User: The target is a TIGR01244 family phosphatase from Oceanospirillales, possibly a single domain of it, and the binder is a nanobody.

Target sequence: MKYQALSPRYAVAPQIEPQDVTTIKSDGFSIVICNRPDGEVDGQPSADSIRAACEEAGLTFEFCPMTGPNADPADVARLRELLQGESKIFAYCRTGNRSSVFYQLAQE

Starting nanobody: QVQLQESGGGLVQAGGSLRLSCAASGSSIRNDIAGWYRQAPGKQREFVAISYKSIKVYAGSVKGRFTISRDNAKNTVYLQMNSLEPEDTAVYYCNVERGTDNYWGQGTQVTVSA

The predicted pose of the binder on its target:
């Protein structure tokens, strides 16, 4: 499974499948963030299916959908809060681009 | 619809510089996420840089050496590549993301010789 680390504790990826969650856990991530709204394309795994896989694996799941490069201020504040801790965060959307913007918004 | 055309690739010696351009046509990309990815032979396509308004994000391997920028009047995205290393050898692809739409160019070859 391919992802790109933007920092020691934050990585971005394109869309994942529920079965990828076990690899995400084994790589030391404990928080998964979905930046992709449901229903963007046919056959897209739902956020709830990824949430269920995360909960089964003991990972925290955060749903922070972005319809473009803008994020809900509450979601950005939530990411800032998570970044103050020590957990490794895995964020995904369609390509990883929105998840990268999300990280940078939290740095401002 | 947006069409993307990359240019500026070529052969350069290690330590050198290149500037890639991605000219977009069809509609303005000023409000879209635009960026660069690259693919070396036998490897998967990997993230290089993205730009959205004042936001710029870089892959760790290129941070400090590459700079993404835009000229909205020309509807063009640039990648300034300095201190090039042989490991930067790849086909570089322009990418624009607009909601559910994802546009790619055909790529431009960058080859860095030792």
């Amino acid at each position: 499974m391919k992802y790109q680390a933007l920092s020691p504790r934050y990585a971005v990826a394109p869309q994942i499948e529920p079965q990828d969650v076990t690899t995400i856990k084994s790589d030391g991530f404990s928080i998964v963030i979905c930046n992709r709204p449901d229903g963007e394309v046919d056959g897209q795994p739902s956020a709830d299916s990824i949430r269920a896989a995360c909960e089964e694996a003991g990972l925290t799941f955060e749903f922070c959908p972005m319809t473009g490069p803008n994020a809900d201020p509450a979601d950005v504040a939530r990411l800032r809060e998570l970044l103050q801790g020590e957990s490794k965060i895995f964020a995904y959307c369609r390509t990883g681009n929105r998840s990268s913007v999300f990280y940078q918004l939290a740095q401002e | 619809q947006v069409q993307l055309q990359e240019s500026g690739g070529g052969l350069v010696q290690a330590g050198g510089s290149l500037r890639l351009s991605c000219a977009a046509s069809g509609s303005s990309i000023r409000n879209d996420i635009a960026g660069w990815y690259r693919q070396a032979p036998g490897k998967q396509r990997e993230f290089v840089a993205i730009s959205y308004k004042s936001i710029k994000v870089y892959a760790g391997s290129v941070k400090g050496r590459f700079t993404i920028s835009r000229d909205n009047a020309k509807n063009t995205v640039y990648l300034q590549m300095n201190s090039l290393e042989p490991e930067d050898t790849a086909v570089y692809y322009c990418n624009v993301e607009r909601g559910t739409d994802n546009y790619w160019g055909q790529g431009t070859q960058v080859t860095v010789s030792a």

What is the site like?

Advisor: With each chain numbered sequentially, not by an antibody scheme, the site centres on a target helix bearing N97, R98, S100, V101, Q104 and L105. Around it lie target loop residues such as E40, P69, R94 and T95, and strand residues Q4 and L6.

The binder's framework Y37 and CDR3 residues N95 and E97 hydrogen-bond to target N97, while I33 in CDR1 and I50, I55 and V57 in CDR2 rest against the helix. Every structure, gain, loss and tie here is computed, not measured.

User: How does I50T/A59N fare?

Advisor: It is far inferior to the starting design by the score. Binder I50 originally lies against target N97 and S100, and A59, also in CDR2, only grazes target Q4. The variant has no reliably predicted binding arrangement. A smaller, polar threonine may cover the helix poorly, but the mutations cannot be judged separately.

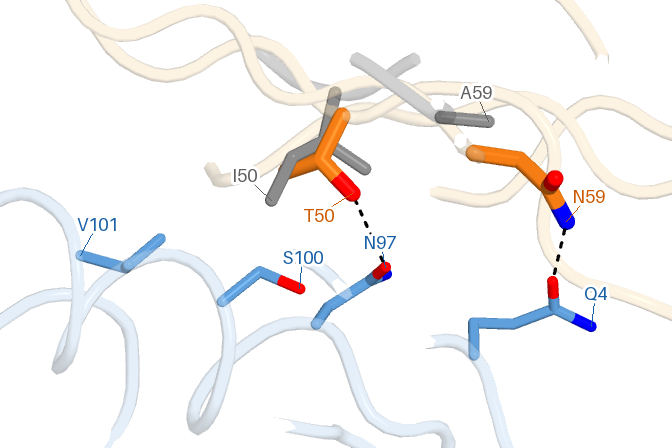
I50T/A59N is shown near target Q4, N97, S100 and V101, with old side chains gray, new ones orange and target residues blue. These views use one predicted model apiece and draw its polar contacts as dashes; the text counts only contacts that most of the models share.

User: What about I33Y/Y58T?

Advisor: By the score, this variant is inferior to the start. Binder I33 nestles among target P69, N97 and V101, whereas Y58 in CDR2 just brushes target L6. The new contacts are uncertain, though tyrosine could be too bulky for the isoleucine's place.

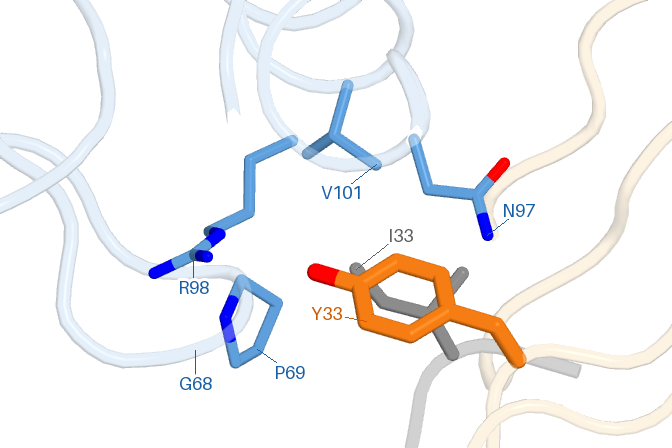
I33Y is shown with target G68, P69, N97, R98 and V101.

User: And R30S/K56R?

Advisor: The score is essentially level, so the start remains the current lead. Neither arginine nor serine at CDR1 position 30 keeps a lasting contact, and either basic residue at CDR2 position 56 only skims target Q104. Both positions seem peripheral.

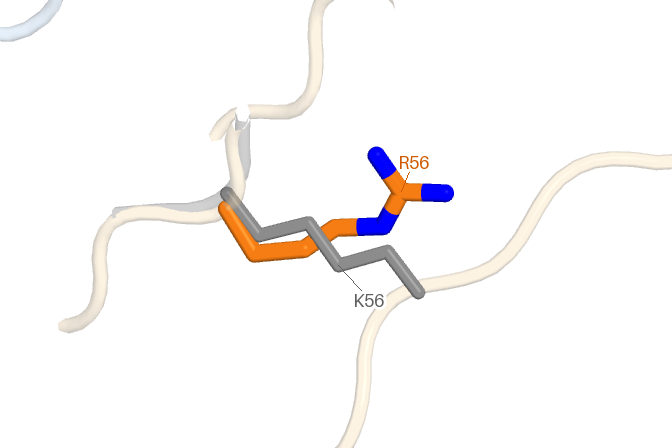
K56R is shown with no target residue near enough to draw.

User: What does I50V/I55M do?

Advisor: The result is inferior by the score. In the current lead, binder I50 meets target N97 and S100, and binder I55 meets target Q104 and L105. Shortening one and making the other more flexible may loosen the fit along the helix, but the modelled complex is too uncertain to confirm that.

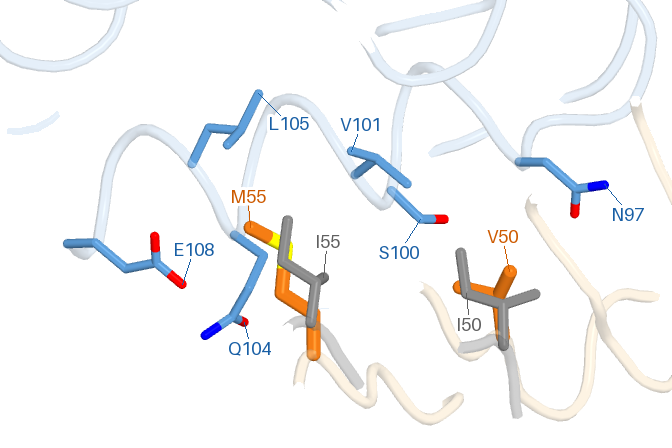
I50V/I55M is shown beside target N97, S100, V101, Q104, L105 and E108.

User: How about E97D/N102Q?

Advisor: This CDR3 pair is far superior by the score and becomes the current lead. Binder D97 keeps the glutamate's hydrogen bonds to target T95 and N97 and now also presses against the latter, although the salt bridge to target R98 goes. Binder Q102 rests on target R94, which the shorter asparagine hardly reaches.

Elsewhere, binder Y52 gains contact with target V101, and the backbone of binder G99 hydrogen-bonds to target R98. Binder Q44 and I50 lose touch with target K2 and S100, respectively. The shorter acid and longer amide may seat CDR3 more snugly, though neither earns the credit alone.

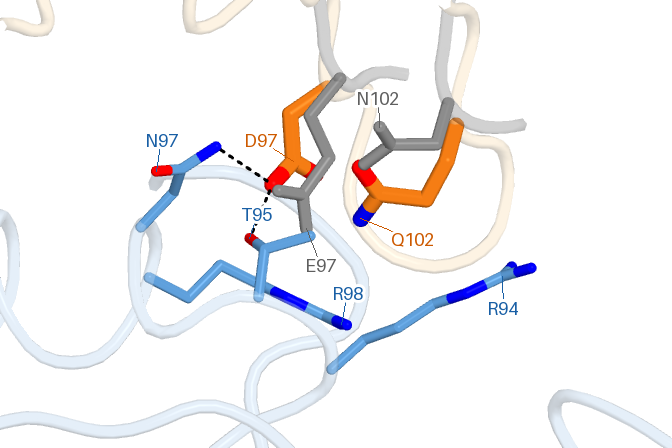
E97D/N102Q is shown with target R94, T95, N97 and R98.

User: What happens with Y52W/D97H?

Advisor: It is far inferior to the new lead by the score. Binder Y52 in CDR2 lies on target P69 and V101 and hydrogen-bonds to target N70, while binder D97 bonds to target T95 and N97. Both replacements are larger and could disturb these bonds, but no dependable placement emerges.

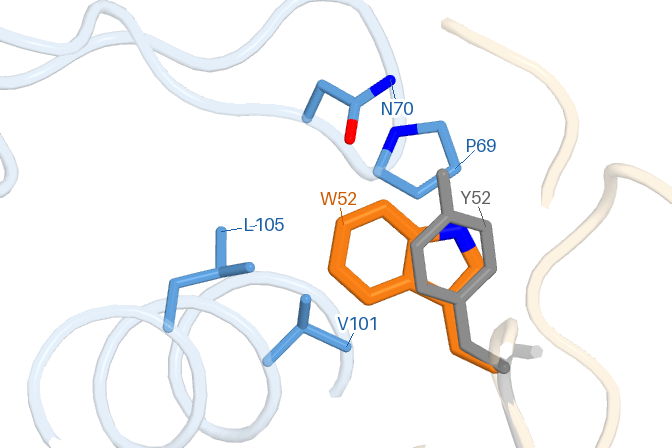
Y52W, overlaid on the earlier design's pose, is shown with target P69, N70, V101 and L105.

User: And I55M/G99H?

Advisor: By the score, it is inferior by a wide margin. Binder I55 touches target Q104, and G99 in CDR3 offers its backbone to target R98. The variant's contacts are unresolved. Glycine may permit a loop shape that histidine resists, although I55M could also contribute.

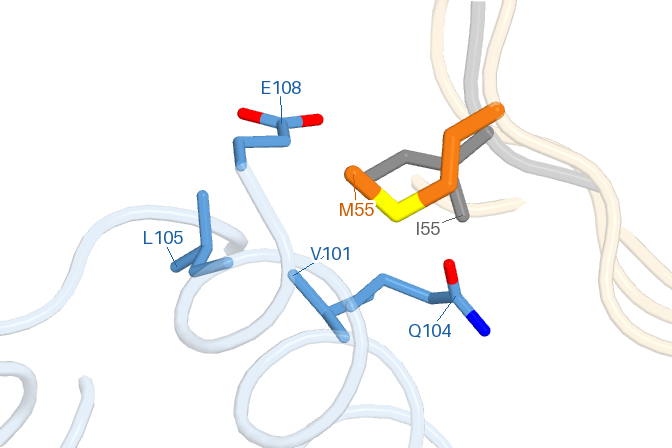
I55M is shown near target V101, Q104, L105 and E108.

User: How does D97S/Q102H compare?

Advisor: It is far inferior by the score. It replaces the aspartate bonded to target T95 and N97 and the glutamine lying on target R94, and cannot be placed reliably. Serine's neutral hydroxyl may be a poor substitute for a carboxylate here.

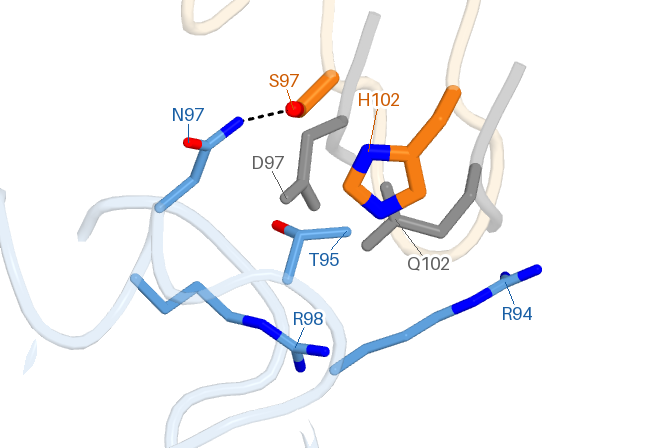
D97S/Q102H is shown with target R94, T95, N97 and R98.

User: What about Y52H/N95Q?

Advisor: The score marks it as far inferior. Binder H52 keeps the tyrosine's contact with target P69 but loses target V101 and the hydrogen bond to N70. Binder Q95, like the asparagine, bonds to target N97. CDR3 also gives up its backbone bond to target R98 and its packing against target E40, and new contacts with target K2 and T95 apparently do not compensate.

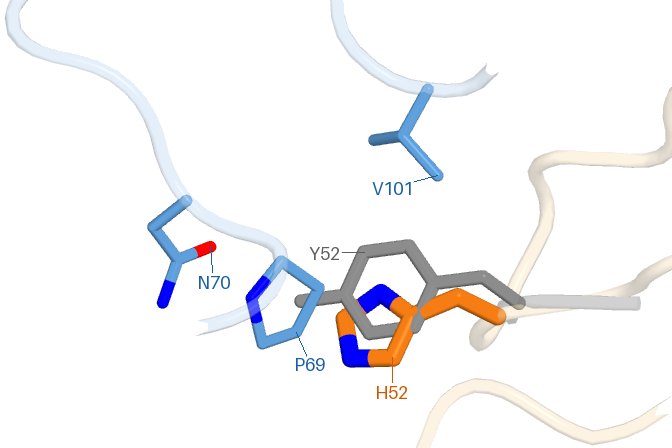
Y52H is shown beside target P69, N70 and V101.

User: And N95Q/D97P?

Advisor: This variant is greatly inferior by the score. Both original side chains hydrogen-bond to target N97, and where their replacements sit is unclear. Proline has no polar side-chain group and constrains the backbone, so it plausibly disrupts CDR3, though N95Q may share the blame.

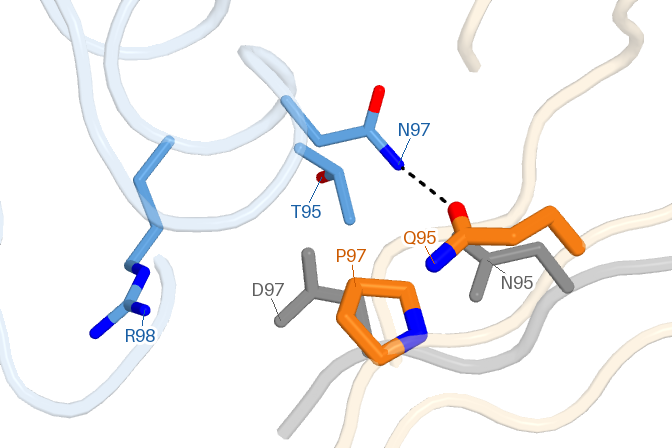
N95Q/D97P is shown with target T95, N97 and R98.

User: What comes of I33Y/V57I?

Advisor: It is far inferior by the score. In the current lead, binder I33 fits among target P69, N97, R98 and V101, and binder V57 touches target Q104. Enlarging both might crowd the helix, but there is no trustworthy structure to check.

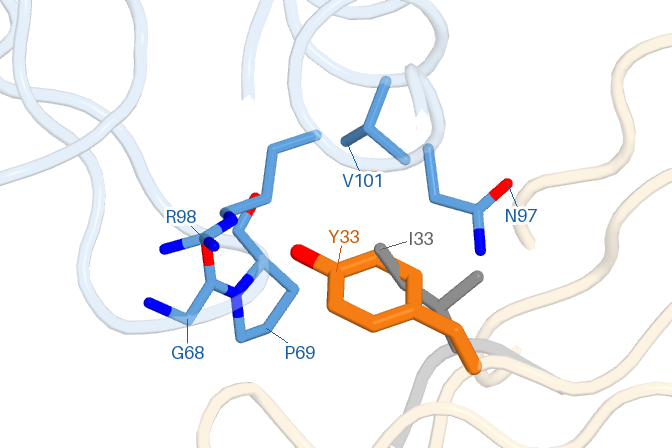
I33Y is shown among target G68, P69, N97, R98 and V101.

User: How about I33V/I55Y?

Advisor: By the score, that pair is also far inferior, and its position on the target is uncertain. Valine trims the side chain lying between target P69 and the helix, while tyrosine adds a ring where isoleucine meets target Q104. A gap, crowding or both could be responsible.

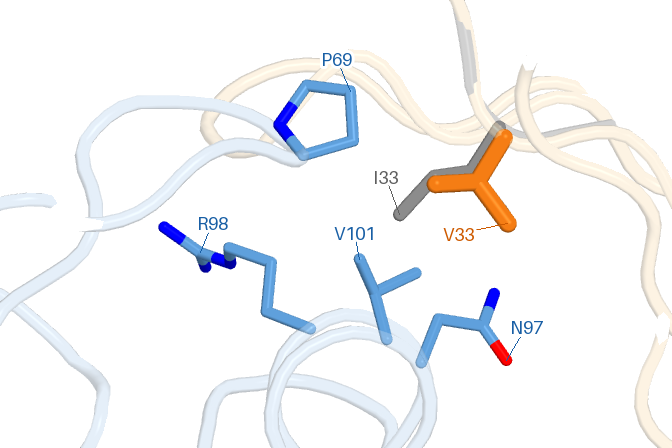
I33V is shown with target P69, N97, R98 and V101.

User: And I33Y/V57Y?

Advisor: It proves far inferior by the score. Aromatic rings replace compact side chains beside target P69 and Q104, and no convincing complex is predicted. Each variant containing I33Y fares poorly, suggesting limited room there, though another mutation always accompanies it.

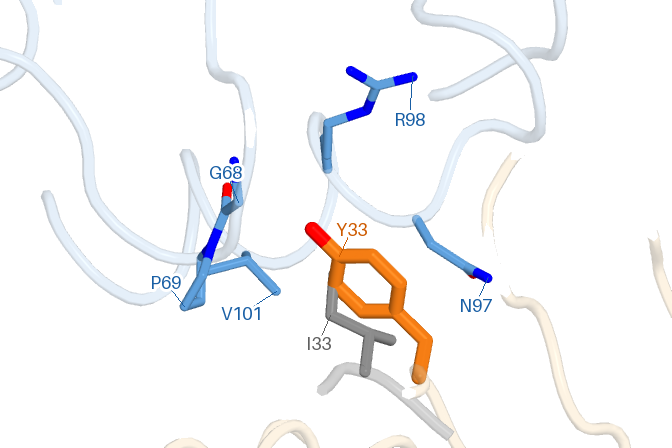
I33Y is shown next to target G68, P69, N97, R98 and V101.

User: What does Y52S/A59G give?

Advisor: A design far inferior by the score. Binder S52 scarcely reaches target P69 and V101 and lacks the tyrosine's bond to target N70, while binder position 59 still only grazes target Q4. Contacts appear with target K2, Q4 and T95, but binder G99 loses its bond to target R98. The missing ring is a likely cost.

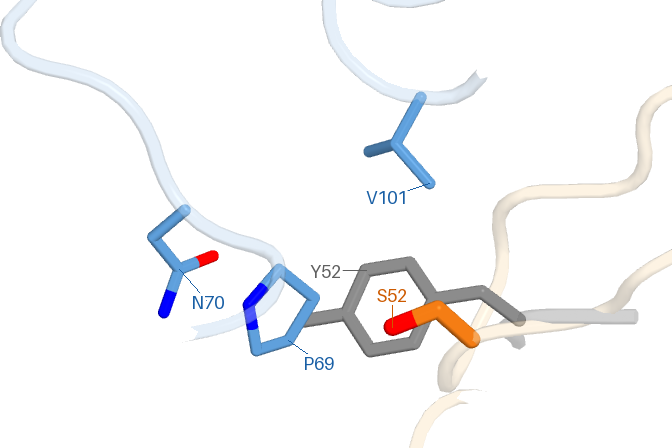
Y52S is shown with target P69, N70 and V101.

User: How does S54T/T100R fare?

Advisor: It is superior by the score, so both mutations join E97D/N102Q in the current lead. In CDR3, R100 retains the threonine's packing against target E40 and its backbone bond to target R94. It trades a hydrogen bond to the E40 side chain for bonds to the backbone of target G39 and E40, while binder G99 loses its bond to target R98.

Arginine's reach and positive charge may suit this acidic loop. CDR2 position 54 has no consistent contact before or after, but an indirect contribution remains possible.

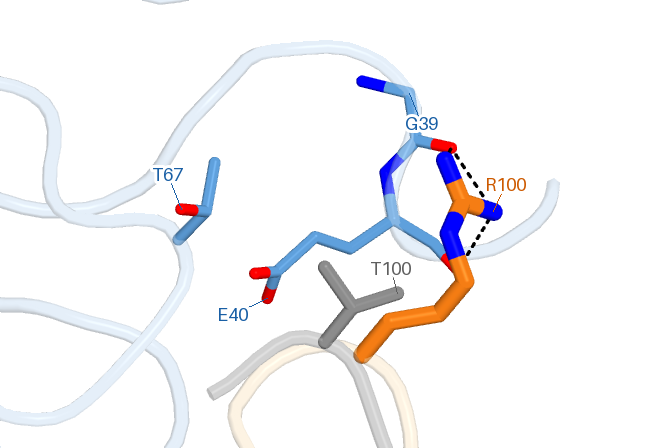
T100R is shown with target G39, E40 and T67.

User: What about Y52W/A59L?

Advisor: Against the updated lead, it is inferior by the score. Binder W52 covers target P69, N70 and V101 but lacks the tyrosine's hydrogen bond to N70. Binder L59, like alanine, merely brushes target Q4. Binder Q102 gains contact with target T95, while binder R100 loses its bond to the backbone of target E40. Extra packing may not repay the lost polar contacts.

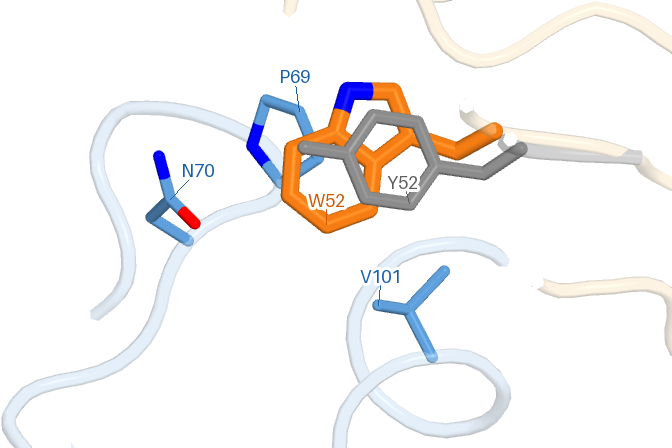
Y52W is shown beside target P69, N70 and V101.

User: And I50Y/V57M?

Advisor: This one is far inferior by the score. Binder Y50 extends the isoleucine's contact with target N97 to S100 and V101, hydrogen-bonding to S100 and the V101 backbone. Binder M57 keeps target L6 and Q104 but loses S100.

Meanwhile, target N97 loses its hydrogen bond from binder N95 and its packing with binder D97, and binder F47 leaves target Q4. The larger side chains may win local contacts at the expense of the central network.

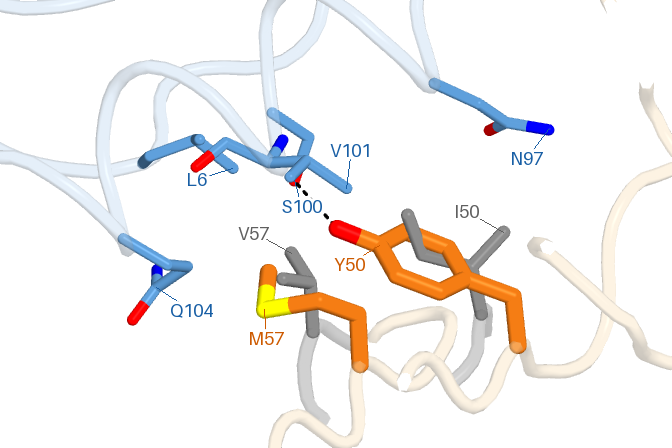
I50Y/V57M is shown with target L6, N97, S100, V101 and Q104.

User: What happens with V57L/D97L?

Advisor: The score rates it far inferior. Binder V57 sits against target L6, S100 and Q104, and binder D97 bonds to target T95 and N97. The new geometry is uncertain, but a leucine side chain cannot make those hydrogen bonds, which may explain part of the decline.

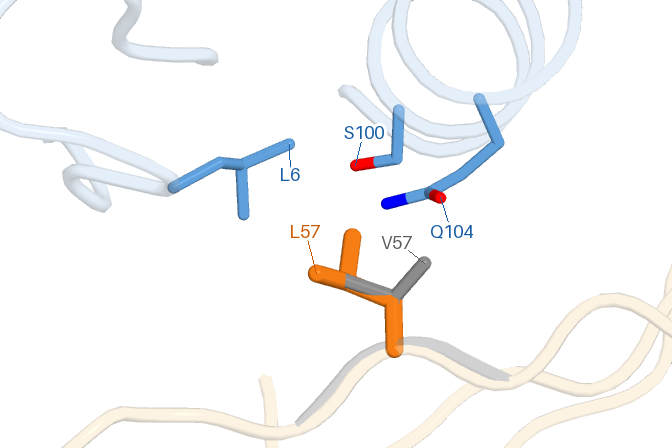
V57L, overlaid on the earlier design's pose, is shown with target L6, S100 and Q104.

User: How about N31W/Y52H?

Advisor: It is inferior by the score. CDR1 position 31 only skims target P69 with either side chain. Binder H52 preserves packing against target P69 and V101 but lacks the bond to target N70, again suggesting a role for the tyrosine hydroxyl.

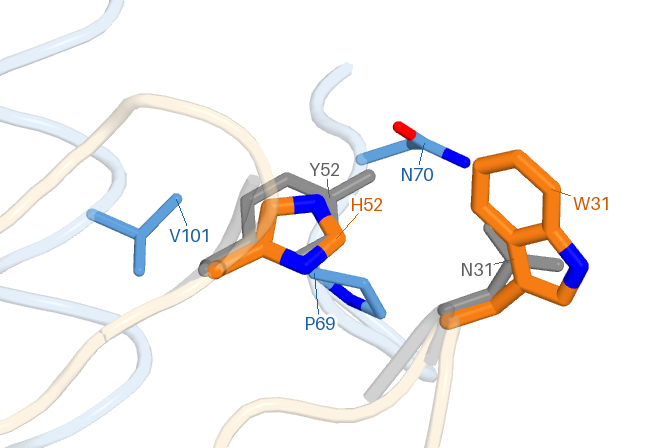
N31W/Y52H is shown with target P69, N70 and V101.

User: Which design comes out best overall?

Advisor: The one carrying S54T/E97D/T100R/N102Q. It is far superior to the start by the score, and its interface is predicted with confidence.

Final nanobody: QVQLQESGGGLVQAGGSLRLSCAASGSSIRNDIAGWYRQAPGKQREFVAISYKTIKVYAGSVKGRFTISRDNAKNTVYLQMNSLEPEDTAVYYCNVDRGRDQYWGQGTQVTVSA

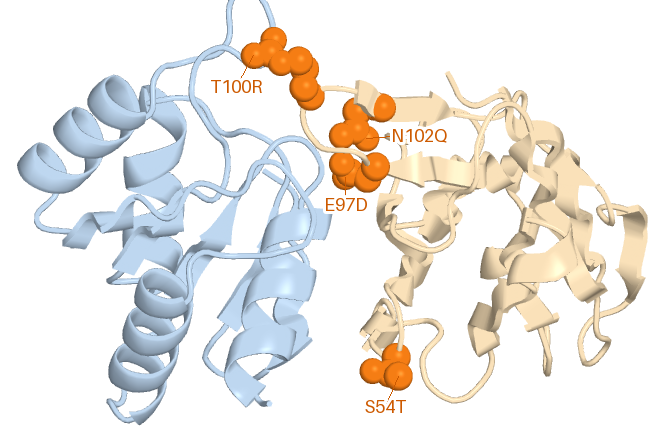
The whole final complex is shown with the target pale blue, the binder pale orange and side chains that differ from the start as orange spheres.

User: What does this target want from a binder?

Advisor: The predictions favor a polar centre, with binder Y37, N95 and D97 hydrogen-bonding around target T95 and N97. Beside it, they favor long polar side chains in CDR3: Q102 against target R94, and R100 reaching the backbone of target G39 and E40.

Along the target helix, they favor branched aliphatic residues, namely binder I33, I50, I55 and V57, with framework F47 resting on target Q4 nearby. Tyrosine suits binder position 52, apparently because it combines a ring for target P69 and V101 with a hydroxyl for target N70.

The predictions discourage resizing those aliphatic residues, especially to aromatics, as well as replacing binder Y52, lengthening binder N95 or removing the acid at binder position 97. Because the mutations come in pairs, these individual preferences are inferences. Overall, preserving the network around target N97 appears to matter more for predicted binding than adding contacts elsewhere.